# Nanobody design against a 4-oxalocrotonate tautomerase-like protein

The target is a 4-oxalocrotonate tautomerase-like domain-containing protein from Piscirickettsiaceae.

Target sequence: MPLIQITFPEETFHAEQEAQLAEEATEALLKLEGMAQNPKARMLTWTYLNKHPKTTGFVGGKPMHKPHYRFDVTVFENTLDDDRKARLTHELTECVLRLEGTDHNVLNAARVWVLFHEVADGNWGGAGQIYHLAELMKMMQS

Starting nanobody, numbered sequentially along the chain: QVQLQESGGGLVQAGGSLRLSCAASGSISDSNLVGWYRQAPGKQREFVAISLGAMRAYAGSVKGRFTISRDNAKNTVYLQMNSLEPEDTAVYYCNVDKNKKDYWGQGTQVTVSA

A model of the two together, with the target as the first chain:
């Protein structure tokens, strides 16, 4: 049920790094949700890499000189508090900079954005029906 | 075997607040579904709030007013109840689902006067 969408330029990472980014982003969110040991929760955590052509990225109206990364993290309401959002933002930023091989400083970290989208109960459809959060939680606990 | 003991109930005026605590005799983890249920006289026990890991869900009648939380290090589950209404009057029960077994507390009375 969490959805992670990661947007960055094509050719920023090779395939093995892309796989590692997706894996580490998924694991970071599952751990913060307390679901790292829950196979059903893991199967309901989807991560997409949305790569854009290098010529279509702009900063301040000018072509990007360095990759800029946007994470869109979609979760049910009442899942992540402010502290968890801050910790996830930190972990995702550190993951990107490590994969880039760049220094972990404010200038490089500023090229990573993490946006949170909270979905109210009753607004998440799956398997042809509405996922109601309490029922989904009971199903995942089994 | 997990034993659960609720505390924090009592009499409060409408609009007031109470915080319920549920102490567990054994460890609870993010893998355990924990929750609060309530039963008013002559009614069936009903769902109030549940938590699994960081995920939390609420009955529609309490959403925005009640908050479930947990402190796994202290083996304790909490229910913060704000903006209480007379309709919230009930015995409140703590529930922990561990190893596919439900454990229940004895309940704590919450009475909300007009």
């Amino acid at each position: 049920m969490p959805l992670i969408q990661i947007t960055f330029p094509e050719e920023t990472f090779h395939a093995e790094q892309e796989a590692q980014l997706a894996e580490e982003a998924t694991e970071a969110l599952l751990k913060l949700e307390g679901m790292a040991q829950n196979p059903k929760a893991r199967m309901l955590t989807w991560t997409y890499l949305n790569k854009h052509p290098k010529t279509t990225g702009f900063v301040g109206g000018k072509p990007m000189h360095k990759p800029h990364y946007r994470f869109d993290v979609t979760v049910f309401e009442n899942t992540l508090d402010d502290d968890r959002k801050a910790r996830l933002t930190h972990e995702l930023t550190e993951c990107v900079l490590r994969l880039e091989g760049t220094d972990h400083n404010v200038l490089n970290a500023a090229r990573v954005w993490v946006l949170f989208h909270e979905v109210a109960d009753g607004n998440w459809g799956g398997a042809g029906q509405i996922y109601h959060l309490a029922e989904l939680m009971k199903m995942m606990q089994s | 075997q997990v034993q659960l003991q609720e505390s924090g109930g009592g009499l409060v005026q409408a609009g007031g607040s109470l915080r319920l605590s549920c102490a567990a005799s054994g460890s609870i983890s993010d893998s355990n579904l924990v929750g609060w249920y309530r039963q008013a006289p002559g009614k069936q026990r009903e769902f109030v709030a549940i938590s699994l890991g960081a995920m939390r869900a609420y009955a529609g009648s309490v959403k925005g007013r009640f908050t479930i939380s947990r402190d796994n290090a202290k083996n304790t589950v909490y229910l913060q109840m704000n903006s209480l209404e007379p309709e919230d009057t009930a015995v409140y029960y703590c529930n922990v689902d561990k190893n596919k077994k439900d454990y229940w507390g004895q309940g704590t009375q919450v009475t909300v006067s007009a």

All structures here are computed, so every effect on binding is a prediction rather than a measurement.

1. G53->R in CDR2 is predicted to be harmful. The glycine only grazes target E33, G34 and M35, whereas arginine lies against G34 and hydrogen-bonds to its backbone. However, binder A54 loses its backbone hydrogen bond and packing with target E33, and binder D30 leaves G34. The long side chain probably unseats its neighbor. The starting design remains the template, the best design so far and the basis for the next mutant.

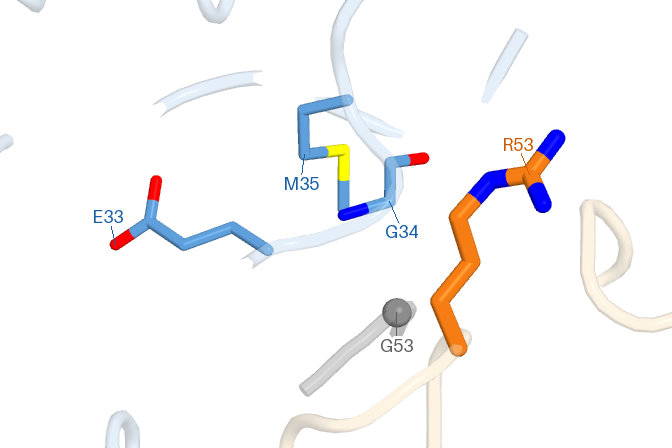
G53->R beside target E33, G34 and M35, with the old side chain in gray, the new one in orange and target residues in blue. Dashes in these pictures mark polar contacts in a single prediction; only those that persist from model to model count as bonds in the text.

2. L33->F + D97->E, in CDR1 and CDR3, is expected to reduce affinity. In the template, L33 rests against target K138 and Q141, and D97 meets Q141 through packing and a backbone hydrogen bond. Both replacements are larger, but the model cannot place this mutant reliably, so its contacts offer no explanation.

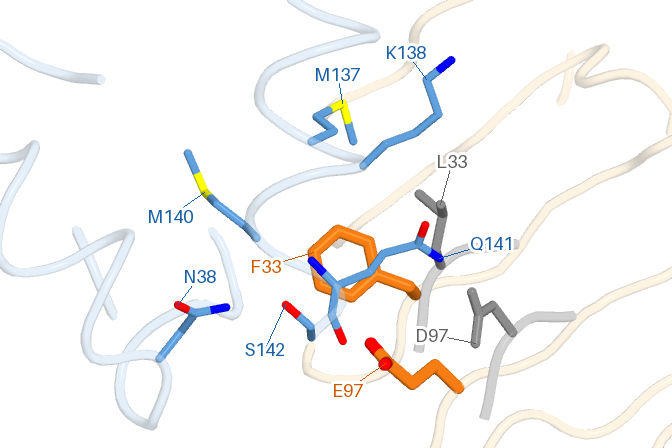
L33->F + D97->E with target K138, Q141 and nearby residues.

3. With L52->V + Y58->D in CDR2, predicted affinity decreases. Leucine spans target M35, M137, M140 and Q141, while the shorter valine reaches only M35 and M137. Aspartate gives up the tyrosine's contact with target N78, and the salt bridge from binder K63 to target E77 also disappears. Both mutations remove nonpolar surface, and either could be responsible.

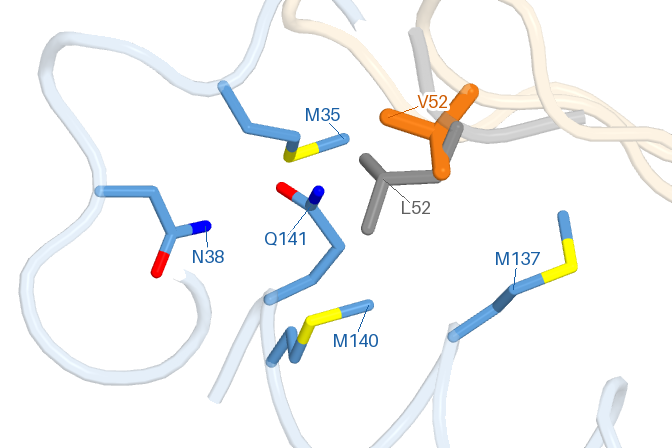
L52->V with target M35, M137, M140 and Q141.

4. D97->K in CDR3 is expected to enhance affinity. Lysine still lies against target Q141 but lacks the aspartate's backbone hydrogen bond to it. The backbone of binder S31 now bonds to Q141, and binder M55 gains contact with target T79. Lysine forms no salt bridge with the target, so the benefit may come indirectly from how the loops settle. This mutant becomes the template.

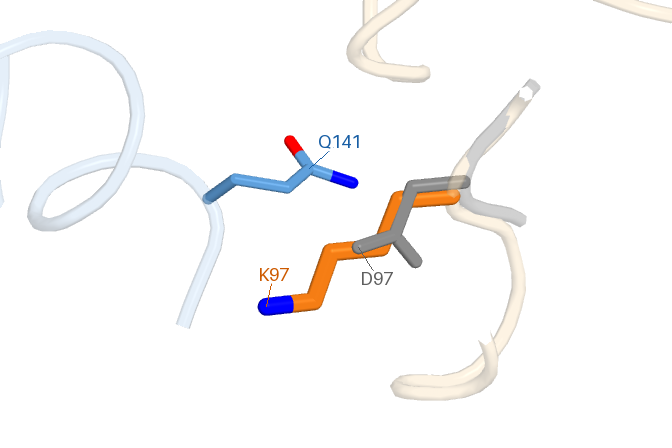
D97->K next to target Q141.

5. S51->P in CDR2 makes the nanobody far less likely to bind, by the model. The serine only brushes target M137, and the mutant has no dependable modeled complex. Proline removes a backbone NH and restricts the chain, so it may distort the segment that presents binder I50 and L52 to the target.

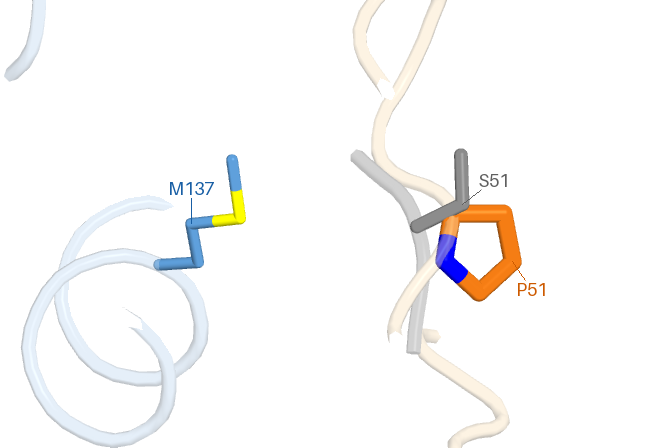
S51->P near target M137.

6. L33->F, this time alone, is expected to hurt binding. Phenylalanine touches target M137, K138 and Q141, just as leucine does in the template. Elsewhere in CDR1, S31 loses its hydrogen bond to target Q141 and D30 loses contact with target G34. The ring appears to shift the loop without reaching anything new.

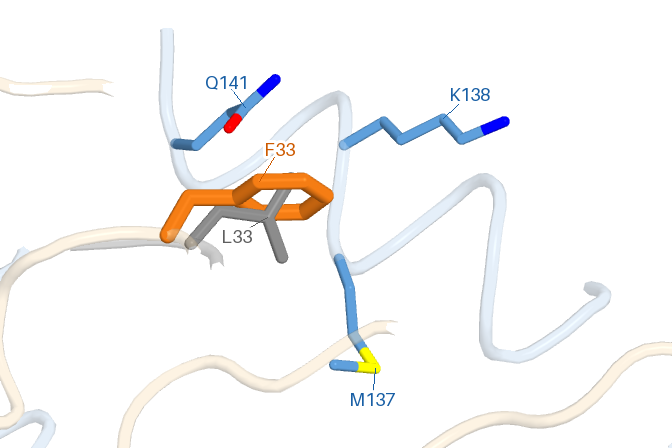
L33->F against target M137, K138 and Q141.

7. For S31->N + L52->P, in CDR1 and CDR2, predicted affinity decreases sharply. In the template, the S31 backbone bonds to target Q141 and L52 covers target M35, M137 and M140. The mutant's placement is too uncertain to interpret. Proline is the likelier culprit, since it would both shrink that cover and constrain the loop, but the mutations are not separated.

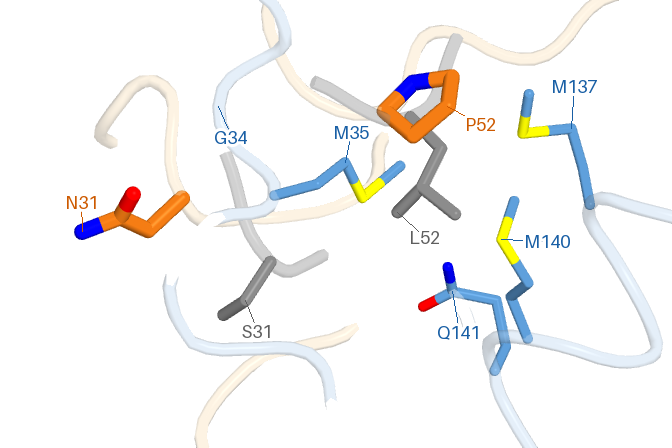
S31->N + L52->P with target G34, M35, M137, M140 and Q141.

8. N32->E + A54->S, in CDR1 and CDR2, is predicted to be helpful. Residue 32 stays at the fringe of target Q141. Serine keeps the alanine's backbone hydrogen bond to target E33 and its packing against E33 and R84, and adds a hydrogen bond to the backbone of target T79. Binder D30 loses contact with target G34. A small hydroxyl finding a backbone partner is a plausible source of the gain, although E32 may contribute. Both mutations join K97 in the new template.

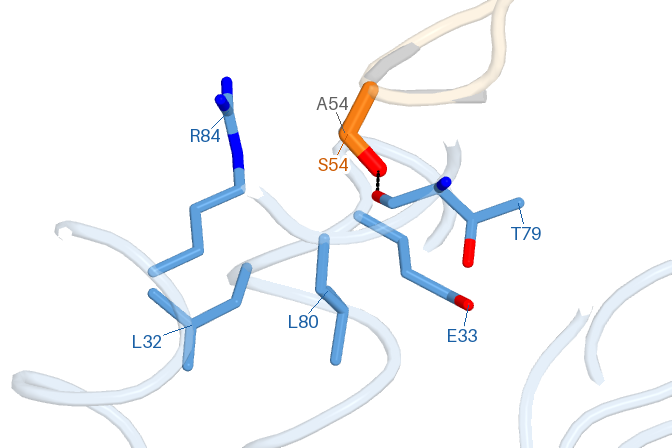
A54->S among target L32, E33, T79, L80 and R84.

9. L52->Y + K98->R, in CDR2 and CDR3, is expected to reduce affinity greatly. Tyrosine keeps the leucine's contacts with target M35, M137 and Q141, reaches M140, and hydrogen-bonds to target N38 and the M140 backbone. Neither residue at 98 engages the target consistently. Binder S31 loses its bond to target Q141, but the contacts do not account for so large a drop.

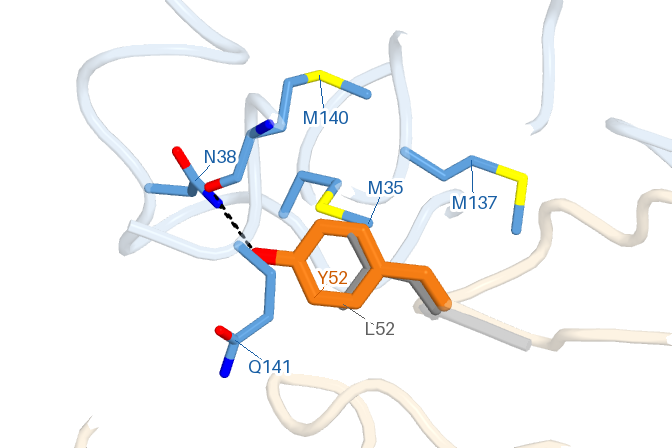
L52->Y with target M35, N38, M137, M140 and Q141.

10. S54->Q is predicted to be harmful. Glutamine keeps the backbone bond to target E33 and the packing against E33 and R84, but trades the serine's bond to target T79 for one to R84. Binder M55 also leaves T79, and binder R56 loses a backbone-to-backbone hydrogen bond with target N78. The longer side chain seems to lift CDR2 away from this target loop.

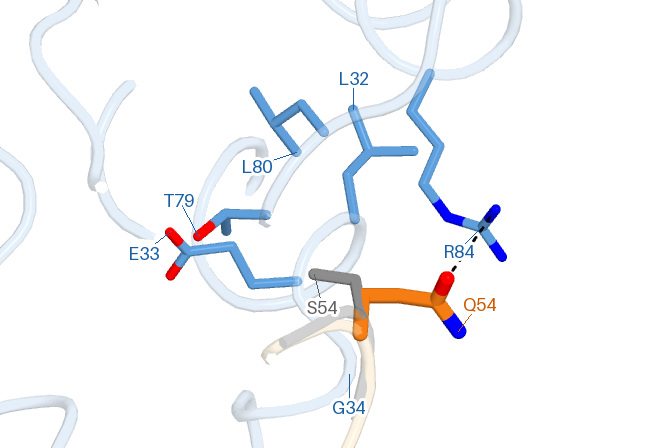
S54->Q with target E33, T79, R84 and their neighbors.

11. The mutant L52->Y + K100->G is less likely to bind, by the model. Tyrosine again adds contact with target M140 and a hydrogen bond to N38, and the backbone of binder K97 gains a bond to target Q141. In CDR3, glycine loses the lysine's faint contact with target Q141 and S142. The contacts mostly look like gains and leave the outcome unexplained.

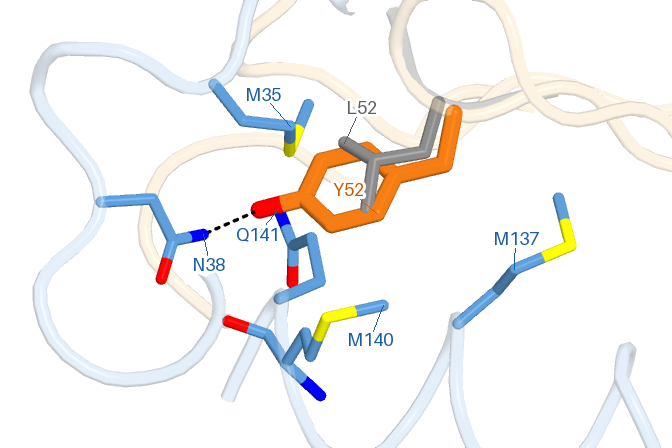
L52->Y beside target M35, N38, M137, M140 and Q141.

12. S54->G is expected to hurt binding. Glycine only skims the target around E33, T79 and R84, losing the serine's packing and its hydrogen bonds to E33 and T79. A new salt bridge from binder D30 to target R84 does not make up for this. Even the backbone bond goes, which suggests that a small side chain helps hold the turn in place.

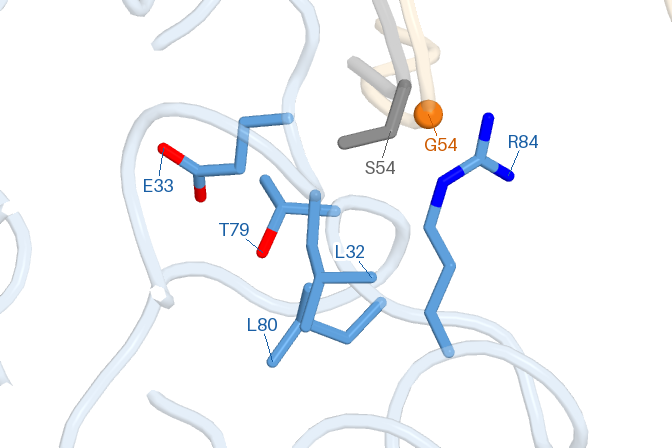
S54->G near target L32, E33, T79, L80 and R84.

13. With S31->Q + L52->Y, predicted affinity decreases. Glutamine preserves the backbone bond to target Q141, tyrosine again reaches target M140 and N38, and binder K97 bonds to Q141. No lost contact explains the result. Tyrosine at 52 has now fared worse alongside three different mutations, suggesting that it suits this methionine patch less well than leucine, although it is not tested alone.

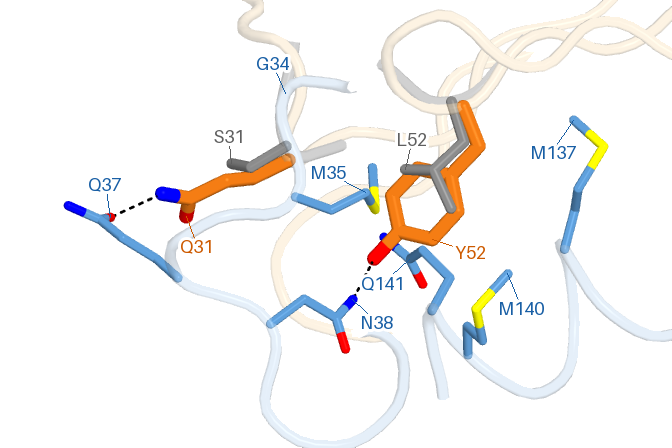
S31->Q + L52->Y with target M35, N38, M137, M140 and Q141.

14. S54->Y + A57->M in CDR2 is predicted to be very harmful. In the template, S54 fits against target E33, T79 and R84, and A57 sits against the target helix at L133 and A134. The model finds no convincing arrangement for the mutant. Both small residues give way to bulky ones, so crowding at either site is a reasonable guess.

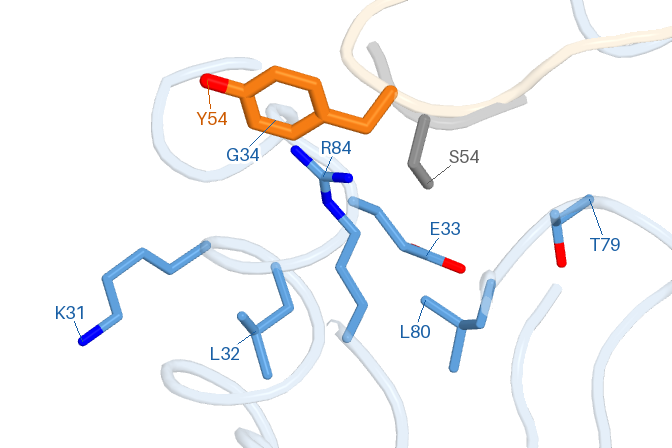
S54->Y with target E33, T79, R84 and surrounding residues.

15. L33->F + G53->I, in CDR1 and CDR2, leaves the nanobody much less likely to bind, by the model. Isoleucine presses against target E33, G34 and R84, where glycine makes little contact, and phenylalanine trades target K138 for M140. Binder I50 loses target A134, L52 loses target M137, and S31 loses its bond to target Q141. New contacts, including a salt bridge from binder K63 to target D121, suggest that the added bulk shifts the nanobody away from its hydrophobic seat.

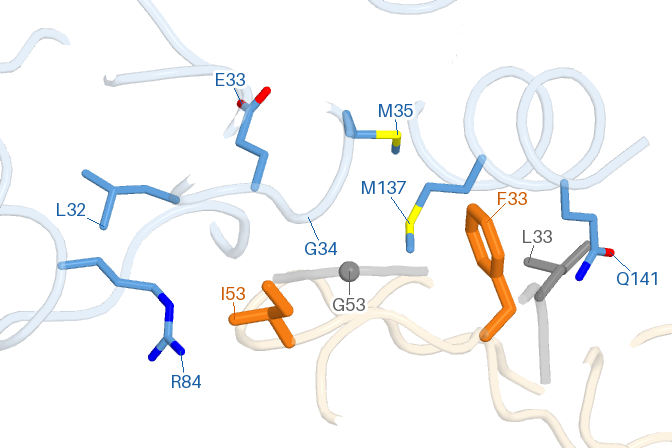
L33->F + G53->I with target E33, G34, R84, M137 and Q141.

16. S51->D + R56->K in CDR2 is expected to reduce affinity. Aspartate, like serine, hardly meets target M137, and lysine keeps the arginine's backbone bond to target N78. The unchanged contacts give no reason for the loss, which may arise within the loop itself.

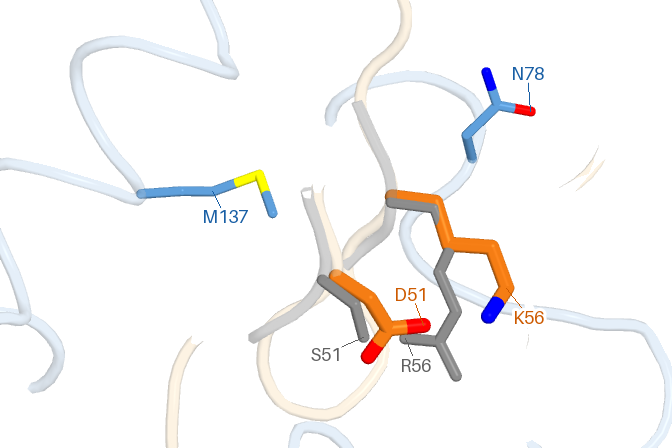
S51->D + R56->K with target N78 and M137.

17. For L52->D + K97->R, in CDR2 and CDR3, predicted affinity decreases steeply. In the template, L52 lies against target M35, M137 and Q141, while K97 now only grazes Q141. The mutant cannot be positioned with confidence. Burying a short, charged side chain among methionines would be costly, though the arginine may share the blame.

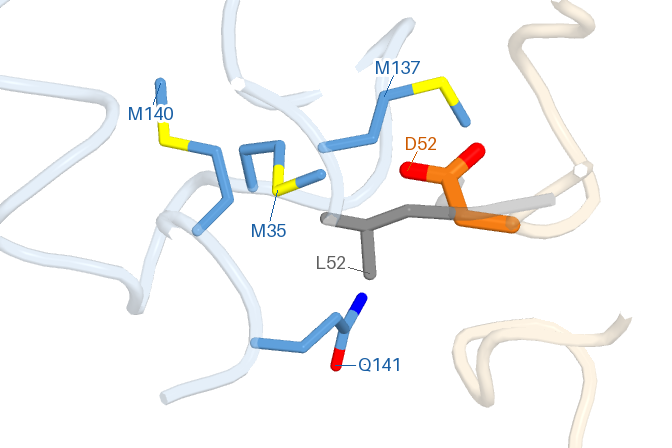
L52->D with target M35, M137, M140 and Q141.

18. L52->E is predicted to be harmful. Glutamate keeps the leucine's contacts with target M35, M137 and Q141, reaches M140, and adds a hydrogen bond to Q141. Because this mutation stands alone, it shows that extra contacts here need not improve the prediction. The carboxylate probably pays more for leaving water than the new bond returns.

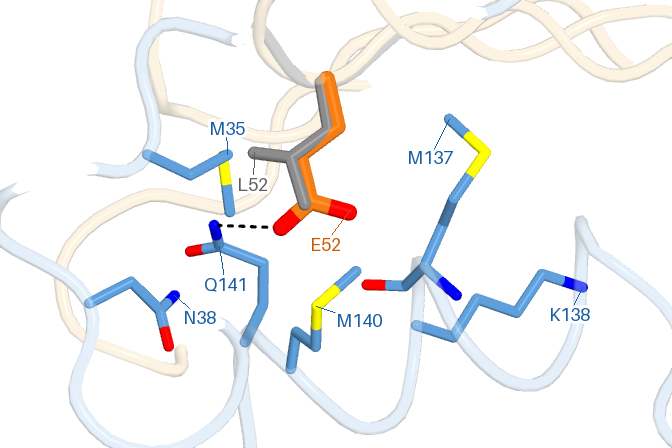
L52->E with target M35, M137, M140, Q141 and nearby residues.

The best design is mutant 8, which carries N32->E + A54->S + D97->K. It is predicted to bind far better than the starting design, and its modeled interface is moderately confident.

Final sequence: QVQLQESGGGLVQAGGSLRLSCAASGSISDSELVGWYRQAPGKQREFVAISLGSMRAYAGSVKGRFTISRDNAKNTVYLQMNSLEPEDTAVYYCNVKKNKKDYWGQGTQVTVSA

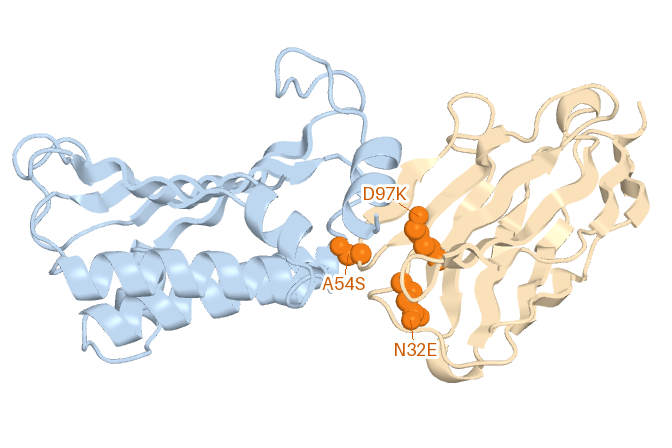
The whole final complex, with the target in pale blue, the binder in pale orange and side chains that differ from the start as orange spheres.

The predictions favor a binder that covers the target's M35 and its helix from L133 to Q141 with nonpolar side chains. Binder L33, F47, I50, L52, M55 and A57 provide that cover. Leucine is preferred over phenylalanine at 33, and at 52 it outperforms every mutant carrying a shorter, aromatic, acidic or proline replacement, although only glutamate is tested alone.

Around this patch, the model favors hydrogen bonds made by the binder's backbone: S31 to target Q141, S54 to target E33 and R56 to target N78. A salt bridge from framework K63 to target E77 adds support. Position 54 does best with a small polar side chain, serine, which also reaches the backbone of target T79. Lysine is favored over aspartate at 97, while the contribution of E32 is unresolved.

The predictions argue for keeping S51 and G53 and for avoiding proline at 51 or 52, bulk at 53 or 54, glycine at 54 and negative charge against the methionines. Added contacts are a poor guide on this target when they come with a buried charge or disturb the fit of CDR2.